# Mutating a minibinder against a GyrI-like protein

The surface this binder covers is a stretch of helices, loops and strand edges, where aromatic side chains and prolines lie among acidic residues. It belongs to a GyrI-like domain-containing protein from Corynebacterium, and the sequence may represent just one domain. The binder has 72 residues in three helices, with helix 3 making most of the contacts.

Target sequence: MSTIDPIQTIDFPGMSTVVVRVEDWPMARIHEIFDATFTALGQAISQGKFTPTGPAFARYDAPPTDTATMEIGFPVNDGLTEDIAAGDFTISNSSLPQGRIAITKHRGGYDGLPQAWEDFLGEIHTSGMEFGAPSWEAYDTMPTPETDPADLITGLAVPVTGETE

Starting binder: SDFLEEVRARFEEWLRESGLTDPDEILAAMREFFRRMFEELRRRGGSPEENIALRMFYTALVFEYYRARARQ

The predicted pose of the binder on its target:
């Protein structure tokens, strides 16, 4: 049963971001990234080091294998003047690339995200398009202890080529 | 994580035993495989960390097999 909105394609103008980036990070330790990254980014925001202009996101340069190469962060109008050291991580400037992208929204808990991606990529394929990299998830609603998982909304995005006529 | 290593080993064995080679058939069959893995994780009271890892592993396979479809 699909939990995603009908897909759309747009000409995305790109987006400046402030992120923690990891390269070839072991999947066995992936939980360390999410916990530490959001803590470090939250501290930097509270100290006024940068100002988010939209929801948090996770960007994947490629689908993970035994390792992940990814960025977790926030969109900004103005990036950092310098990198920020945060333990084993570095907070730095990056971007979400401009170009034609397919987008949708998943409504529901995060355990439904793999099926949402499957439905999304399936619709892209059926439409005669090909998807590329990077892909990203935008966490339009961030959970609190009081959040009903059914109310979560997550944006999915991936570059596409090909025609949808 | 010991859980993710176990799941990966079970997936690889399951795939070998199935004999499936067509990406569409593999995608359809792995929905049930991962439905069971998430059910097992939920029943044993799995941590948020284990859930993240399982989600990312499944999603990575979805991307892999849709790319394999595109090349056919």
């Amino acid at each position: 049963m699909s939990t995603i909105d009908p897909i759309q394609t747009i000409d995305f103008p790109g987006m400046s971001t402030v992120v923690v980036r990891v390269e070839d990070w072991p999947m066995a330790r992936i939980h360390e990234i999410f916990d530490a990254t959001f803590t470090a980014l939250g501290q930097a925001i509270s100290q006024g080091k940068f100002t988010p202009t939209g929801p948090a996101f996770a960007r994947y340069d490629a689908p993970p294998t035994d390792t992940a190469t990814m960025e977790i962060g926030f969109p900004v109008n103005d990036g950092l003047t310098e990198d920020i050291a945060a333990g084993d991580f570095t907070i730095s400037n990056s971007s979400l690339p401009q170009g034609r992208i397919a987008i949708t929204k998943h409504r529901g808990g995060y355990d439904g995200l793999p099926q949402a991606w499957e439905d999304f990529l399936g619709e892209i394929h059926t439409s005669g398009m090909e998807f590329g990299a990077p892909s990203w998830e935008a966490y339009d609603t961030m959970p609190t202890p009081e959040t009903d998982p059914a109310d979560l909304i997550t944006g999915l995005a991936v570059p596409v080529t090909g025609e949808t006529e | 994580s010991d859980f993710l290593e176990e799941v990966r080993a079970r997936f690889e064995e399951w795939l070998r035993e199935s004999g499936l080679t067509d990406p569409d058939e593999i995608l359809a069959a792995m929905r049930e495989f991962f439905r069971r893995m998430f059910e097992e994780l939920r029943r044993r009271g799995g941590s948020p960390e284990e859930n993240i890892a399982l989600r990312m592993f499944y999603t990575a396979l979805v991307f892999e097999y849709y790319r394999a479809r595109a090349r056919q």

All structures and outcomes here are model predictions, so experiments could tell a different story. Each design is made from, and compared with, the baseline, meaning the best design so far. Mutations always refer to the binder.

## F38A, P48Y and Y66E

Binder F38 in helix 2 grazes target D111. In helix 3, P48 has no steady contact, while Y66 packs against target E118, L121, G122 and F131. Would these mutations count as affinity maturation?

No, predicted affinity erodes sharply, and the model cannot place the binder with confidence. Trading an aromatic ring for a negative charge near target E118 is a plausible cause, though this design alone cannot separate the mutations.

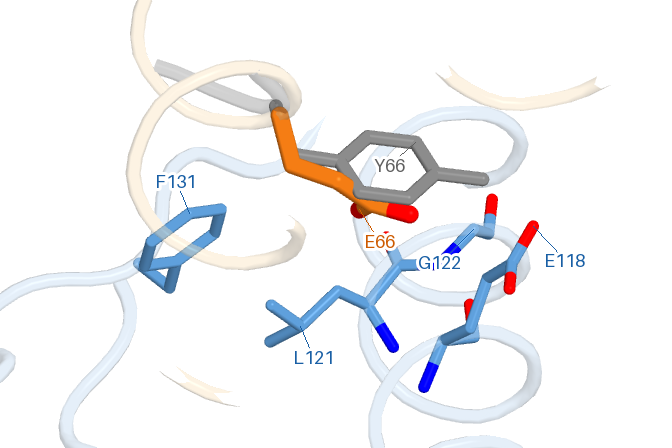
Y66E overlaid on the baseline pose, with the old side chain gray, the new one orange and target E118, L121, G122 and F131 blue. In every panel, a dashed line is a polar contact in that particular model; only those that persist from model to model count as bonds in the text.

## E49M

Binder E49 in helix 3 rests on target H31, close to the like charge of target D35. Does methionine give the target a stronger partner?

No, a roughly equivalent one is predicted. M49 touches target H31 and F34, and binder R67 gains a hydrogen bond to the backbone of target F131. Removing the charge is apparently not enough to help.

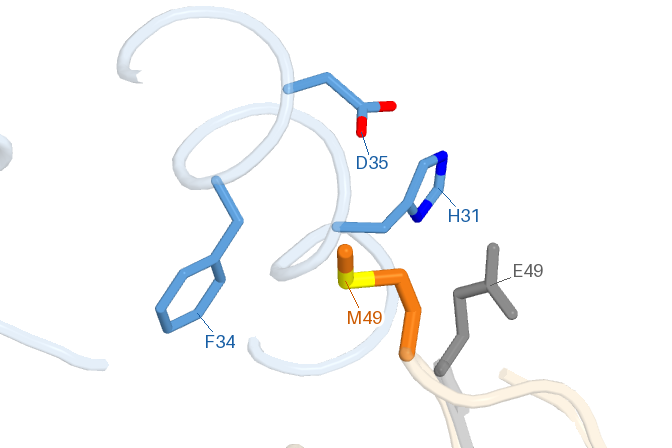
E49M beside target H31, F34 and D35.

## R55L

Binder R55 in helix 3 lies against target Y110, D111 and P114. Would you keep a leucine here or drop it?

Drop it; predicted binding suffers badly, and no reliable pose emerges. Leucine is shorter and uncharged, which probably suits the neighborhood of acidic target D111 poorly.

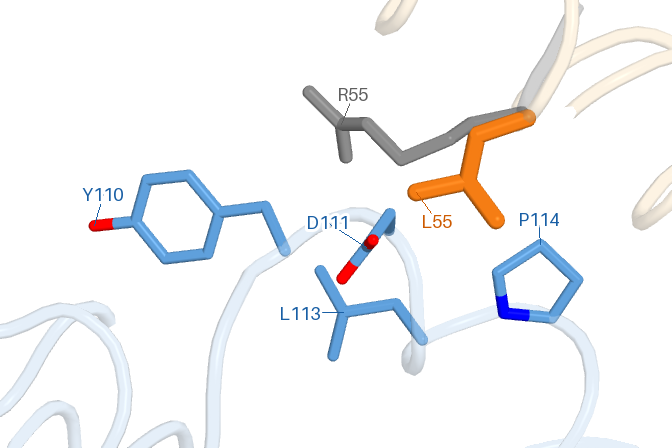
R55L overlaid on the baseline pose near target Y110, D111 and P114.

## A60L

Binder A60 in helix 3 sits against target P63 and P64. Would leucine mature the affinity?

No, modelled affinity falls steeply, and the binder's placement becomes uncertain. The rigid prolines likely leave room for little more than a methyl group.

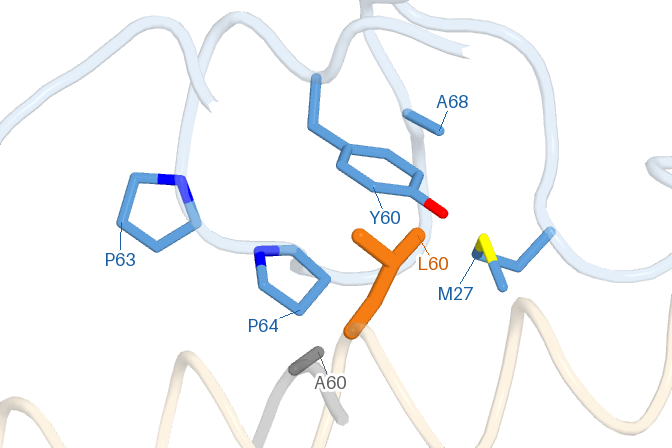
A60L near target M27, Y60, P63 and P64.

## S1L

Binder S1, in the loop at the start of the chain, only brushes target A28. Does leucine make a stronger partner?

No, the prediction is about level. L1 forms a backbone-to-backbone hydrogen bond with target A28. That bond needs no particular side chain, so the leucine itself may contribute little.

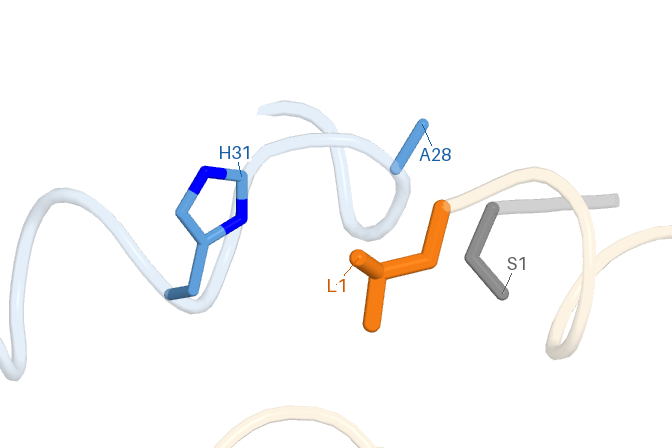
S1L beside target A28 and H31.

## R8Y, R31K and V62N

Binder R8 in helix 1 forms a salt bridge with target D66, and R31 in helix 2 forms one with target E118. V62 in helix 3 also packs against that glutamate. Keep this set or drop it?

Drop it; computed binding is far worse, with no trustworthy pose. Tyrosine cannot form a salt bridge, lysine has less reach and asparagine makes a greasy contact polar. Any of these could be responsible.

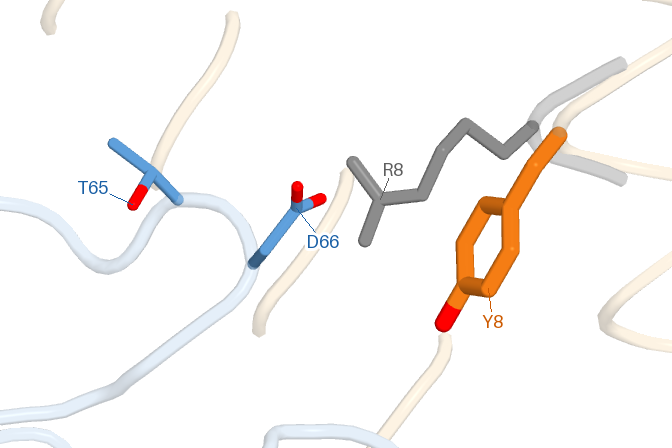
R8Y overlaid on the baseline pose near target T65 and D66.

## R55F

Binder R55 contacts target Y110, D111 and P114. Would an aromatic ring here be an affinity-maturing change?

No, predicted affinity drops heavily, and the model finds no convincing placement. Together with R55L, this suggests that hydrophobic bulk cannot replace a flexible, positive side chain beside target D111.

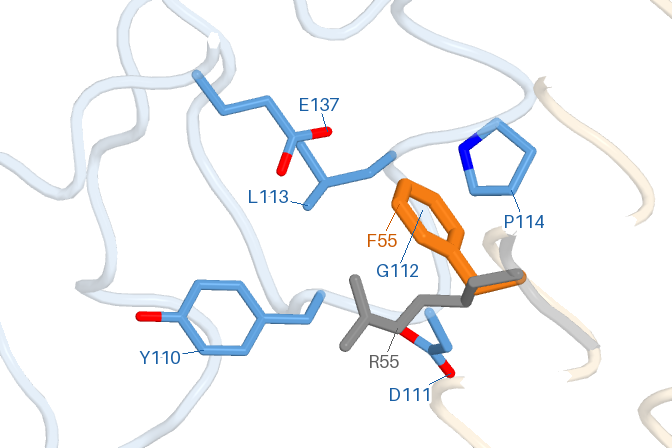
R55F overlaid on the baseline pose near target Y110, D111 and P114.

## M56A

Binder M56 in helix 3 nestles against target M27, I30 and F34. Does alanine give the target a stronger partner?

No, a weaker one is predicted. A56 hardly reaches target M27 and I30, although binder R31 picks up a contact with target Q115. The shorter side chain probably leaves a hydrophobic hollow unfilled.

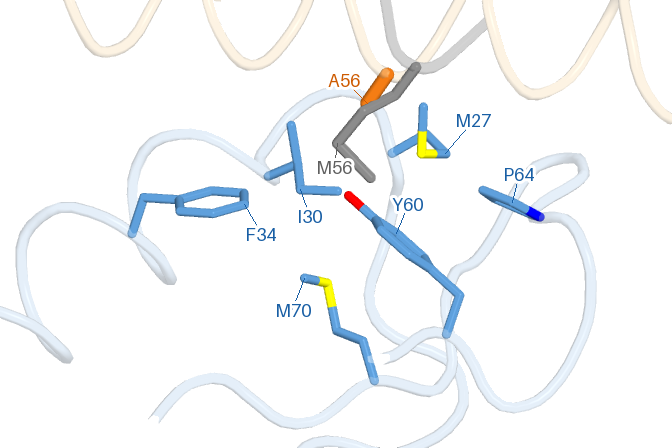
M56A among target M27, I30, F34, Y60 and P64.

## F38A and P48Y

Binder F38 skims target D111, and P48 makes no lasting contact. Would you keep this pair or drop it?

Keep it; predicted binding improves, and this becomes the baseline. Neither new residue touches the target steadily, while binder A70 now meets target E130. The contacts do not explain the gain or show which mutation provides it. The comparison does single out Y66E as the damaging mutation in the first design.

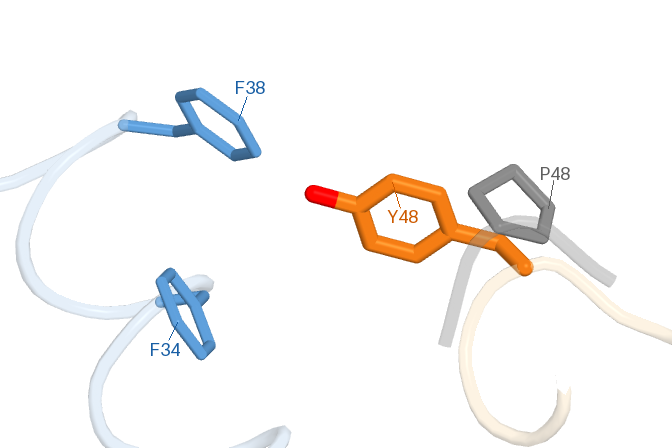
P48Y near target F34 and F38.

## R55K and Y66K

In the new baseline, binder R55 touches target D111 and P114, and Y66 lies on target L121, G122, H125 and F131. Do these lysines mature the affinity?

No, it erodes severely in the prediction, and no dependable pose remains. R55K preserves the charge, whereas Y66K removes a ring from a largely nonpolar patch. The latter is the likelier cause, though it is not isolated here.

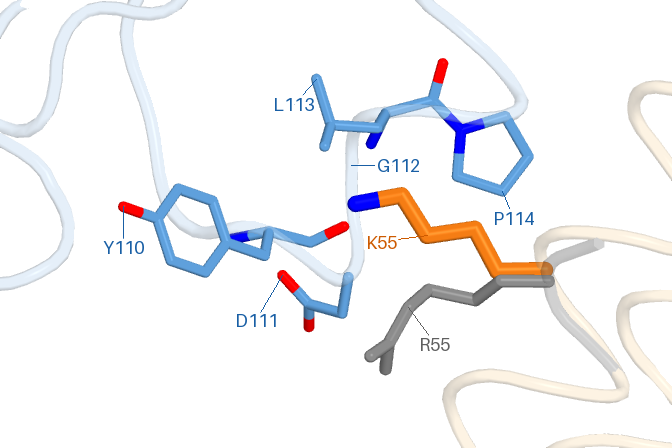
R55K overlaid on the baseline pose near target D111 and P114.

## T59M and A70S

In helix 3, binder T59 rests on target W117 and A70 on target E130. Do these mutations make a stronger partner?

No, a much weaker one is expected, and its position is unresolved. Methionine may be too long for the space against the tryptophan, but the serine could also contribute.

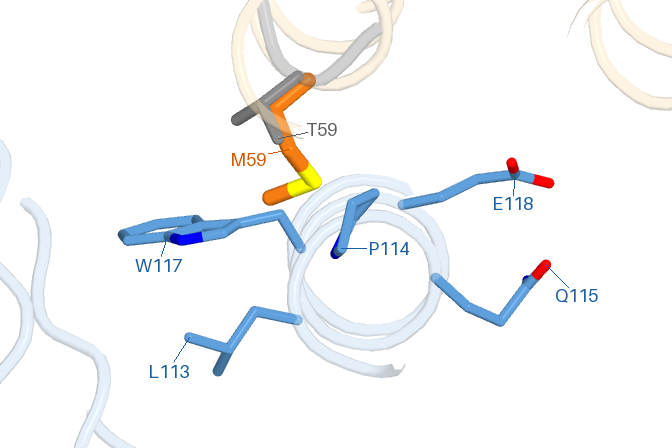
T59M overlaid on the baseline pose near target P114, W117 and E118.

## L27F

Binder L27 in helix 2 leans on target E118. Would you keep phenylalanine here or drop it?

Drop it; modelled binding is far worse. F27 still touches target E118, so the contacts leave the loss unexplained. The larger ring might disturb the packing between the binder's own helices.

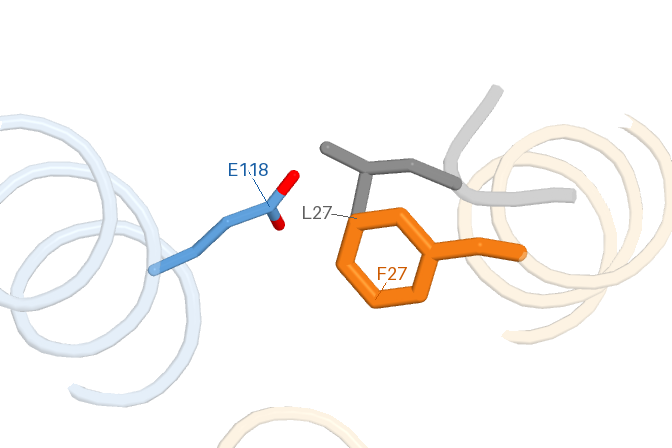
L27F beside target E118.

## F34P, F63I and Y66H

Binder F34 in helix 2 covers target P114. In helix 3, F63 packs against target P63, W117, L121, F131 and S135, and Y66 against target L121, G122, H125 and F131. Is this set affinity-maturing?

No, computed affinity falls a long way, without a credible pose. Proline tends to break a helix, and the other mutations shrink side chains on a broad nonpolar surface. Their effects cannot be separated.

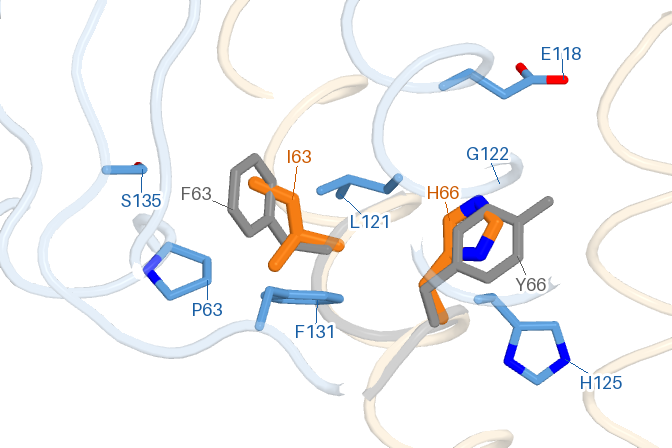
F63I and Y66H overlaid on the baseline pose near target P63, L121, H125 and F131.

## E49S

Binder E49 packs against target H31. Does serine give the target a stronger partner?

Yes, a stronger one is predicted, and it becomes the baseline. S49 keeps the contact and hydrogen-bonds to target H31 and the backbone of target A28. Since methionine removed the charge without benefit, the gain probably comes from a small hydroxyl-bearing side chain that can approach the target backbone.

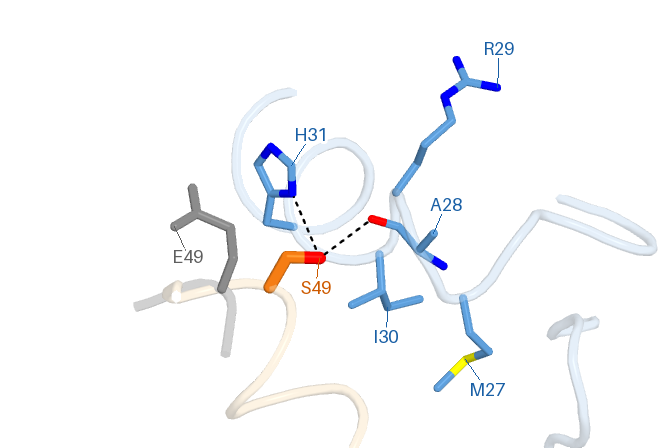
E49S beside target A28, I30 and H31.

## A60I, V62S and R67L

Along helix 3, binder A60 meets target P63 and P64, V62 meets target E118, and R67 meets target F131. Keep these mutations or drop them?

Drop them; predicted binding suffers greatly, and the model settles on no clear pose. Isoleucine may crowd the prolines as leucine seemed to, though the other mutations may share the blame.

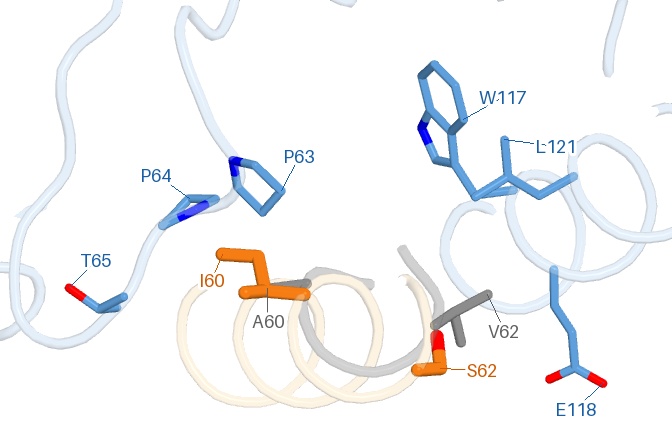
A60I and V62S overlaid on the baseline pose near target P63, P64 and E118.

## L27N, Y48F and R69H

Binder L27 touches target E118. In helix 3, Y48 now rests on target H31 and R69 on target H125. Would this combination mature the affinity?

No, expected affinity declines sharply, and the placement is unreliable. Asparagine might unsettle the packing around binder position 27, where phenylalanine also fared poorly, but no mutation is isolated.

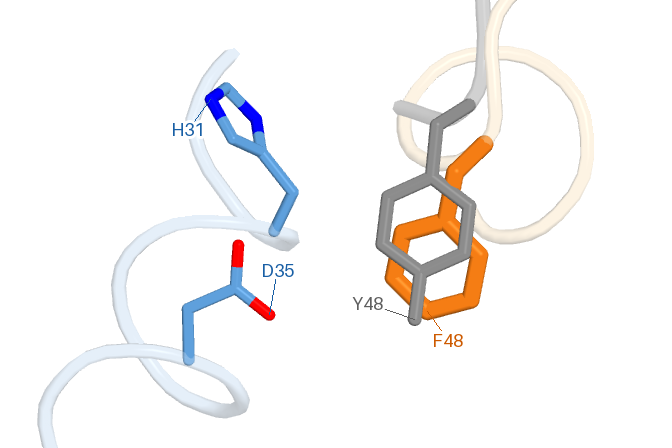
Y48F overlaid on the baseline pose near target H31 and D35.

## Y48P, A53S and R55K

In helix 3, binder Y48 contacts target H31, A53 lightly touches target M27 and I30, and R55 lies on target D111 and P114. Does this set make a stronger partner?

Yes, the model predicts a stronger one, which becomes the baseline. The restored P48 touches target H31, S53 packs against target M27, and K55 adds a salt bridge to target D111. Binder S49 gains hydrogen bonds to the backbone of target I30 and H31, and binder I52 reaches target H31.

This end of the helix seems to seat more closely, though no single mutation can take the credit. Lysine is evidently tolerated at binder position 55, which strengthens the earlier case against Y66K.

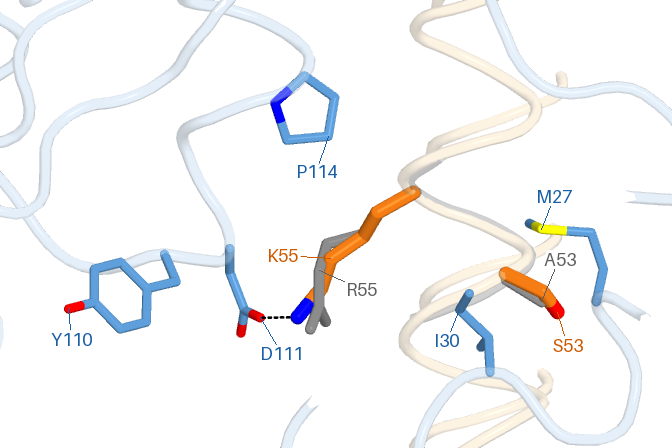
R55K and A53S beside target M27, I30, D111 and P114.

## R67K

Binder R67 packs against target F131. Would you keep lysine here or drop it?

Either way; predicted binding hardly shifts, and the baseline retains arginine. K67 holds the contact and adds a hydrogen bond to the backbone of target F131. These long, positive side chains appear interchangeable here.

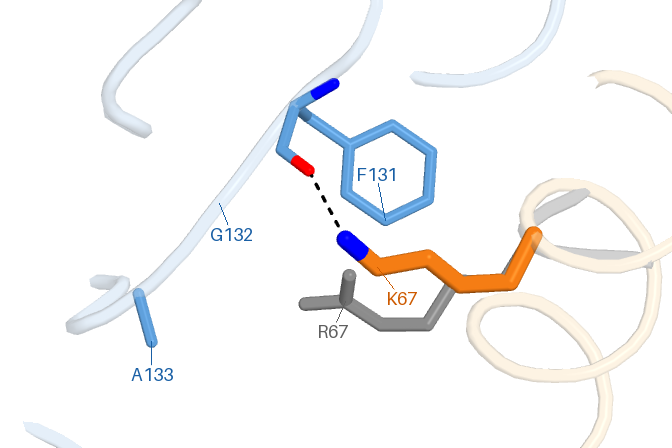
R67K beside target F131, G132 and A133.

## S49L, S53V and K55D

Binder S49 hydrogen-bonds to target H31 and the backbone of target A28, I30 and H31. S53 touches target M27, while K55 touches target P114 and pairs with target D111. Are these mutations affinity-maturing?

No, predicted affinity erodes steeply, and no secure pose is found. Leucine lacks the hydroxyl, valine adds bulk and aspartate brings a like charge toward target D111. Each may play a part.

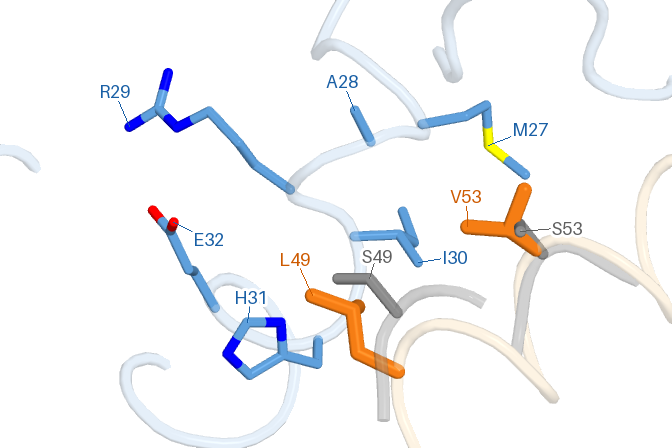
S49L and S53V overlaid on the baseline pose near target M27, A28, I30 and H31.

## What this target wants from a binder

The best design is the one produced by Y48P, A53S and R55K. With proline restored at position 48, it differs from the start by F38A, E49S, A53S and R55K. It is predicted to bind far better than the starting design, and its modelled interface is confident.

Final binder: SDFLEEVRARFEEWLRESGLTDPDEILAAMREFFRRMAEELRRRGGSPSENISLKMFYTALVFEYYRARARQ

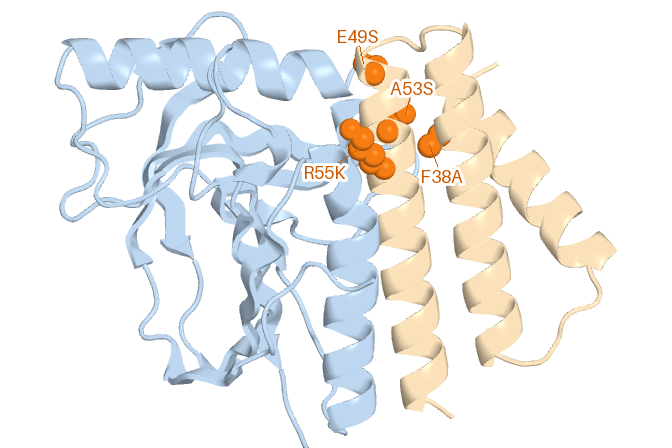
The final complex, with the target pale blue, the binder pale orange and side chains that differ from the start as orange spheres.

The predictions favor an interface carried by helix 3. At its near end, they favor serine at binder position 49, hydrogen-bonding around target H31, and a flexible positive side chain at 55 beside target D111. In the middle, they favor a long hydrophobic residue at 56 against target M27 and I30, and a small one at 60 against target P63.

Farther along, the favored design keeps binder T59 on target W117, with aromatic F63 and Y66 over target L121 and F131. The evidence is direct for Y66, whereas T59 and F63 change only alongside other mutations. Binder L27, R31, Y58 and V62 surround target E118. There is more freedom at binder position 67, which accepts arginine or lysine, and at position 1.

The predictions argue against hydrophobic or acidic side chains at binder position 55, trimming 56, enlarging 60 or 27, and replacing the ring at 66 with a charge. They favor matching size and charge to each patch, since an extra contact alone often leaves predicted binding unchanged.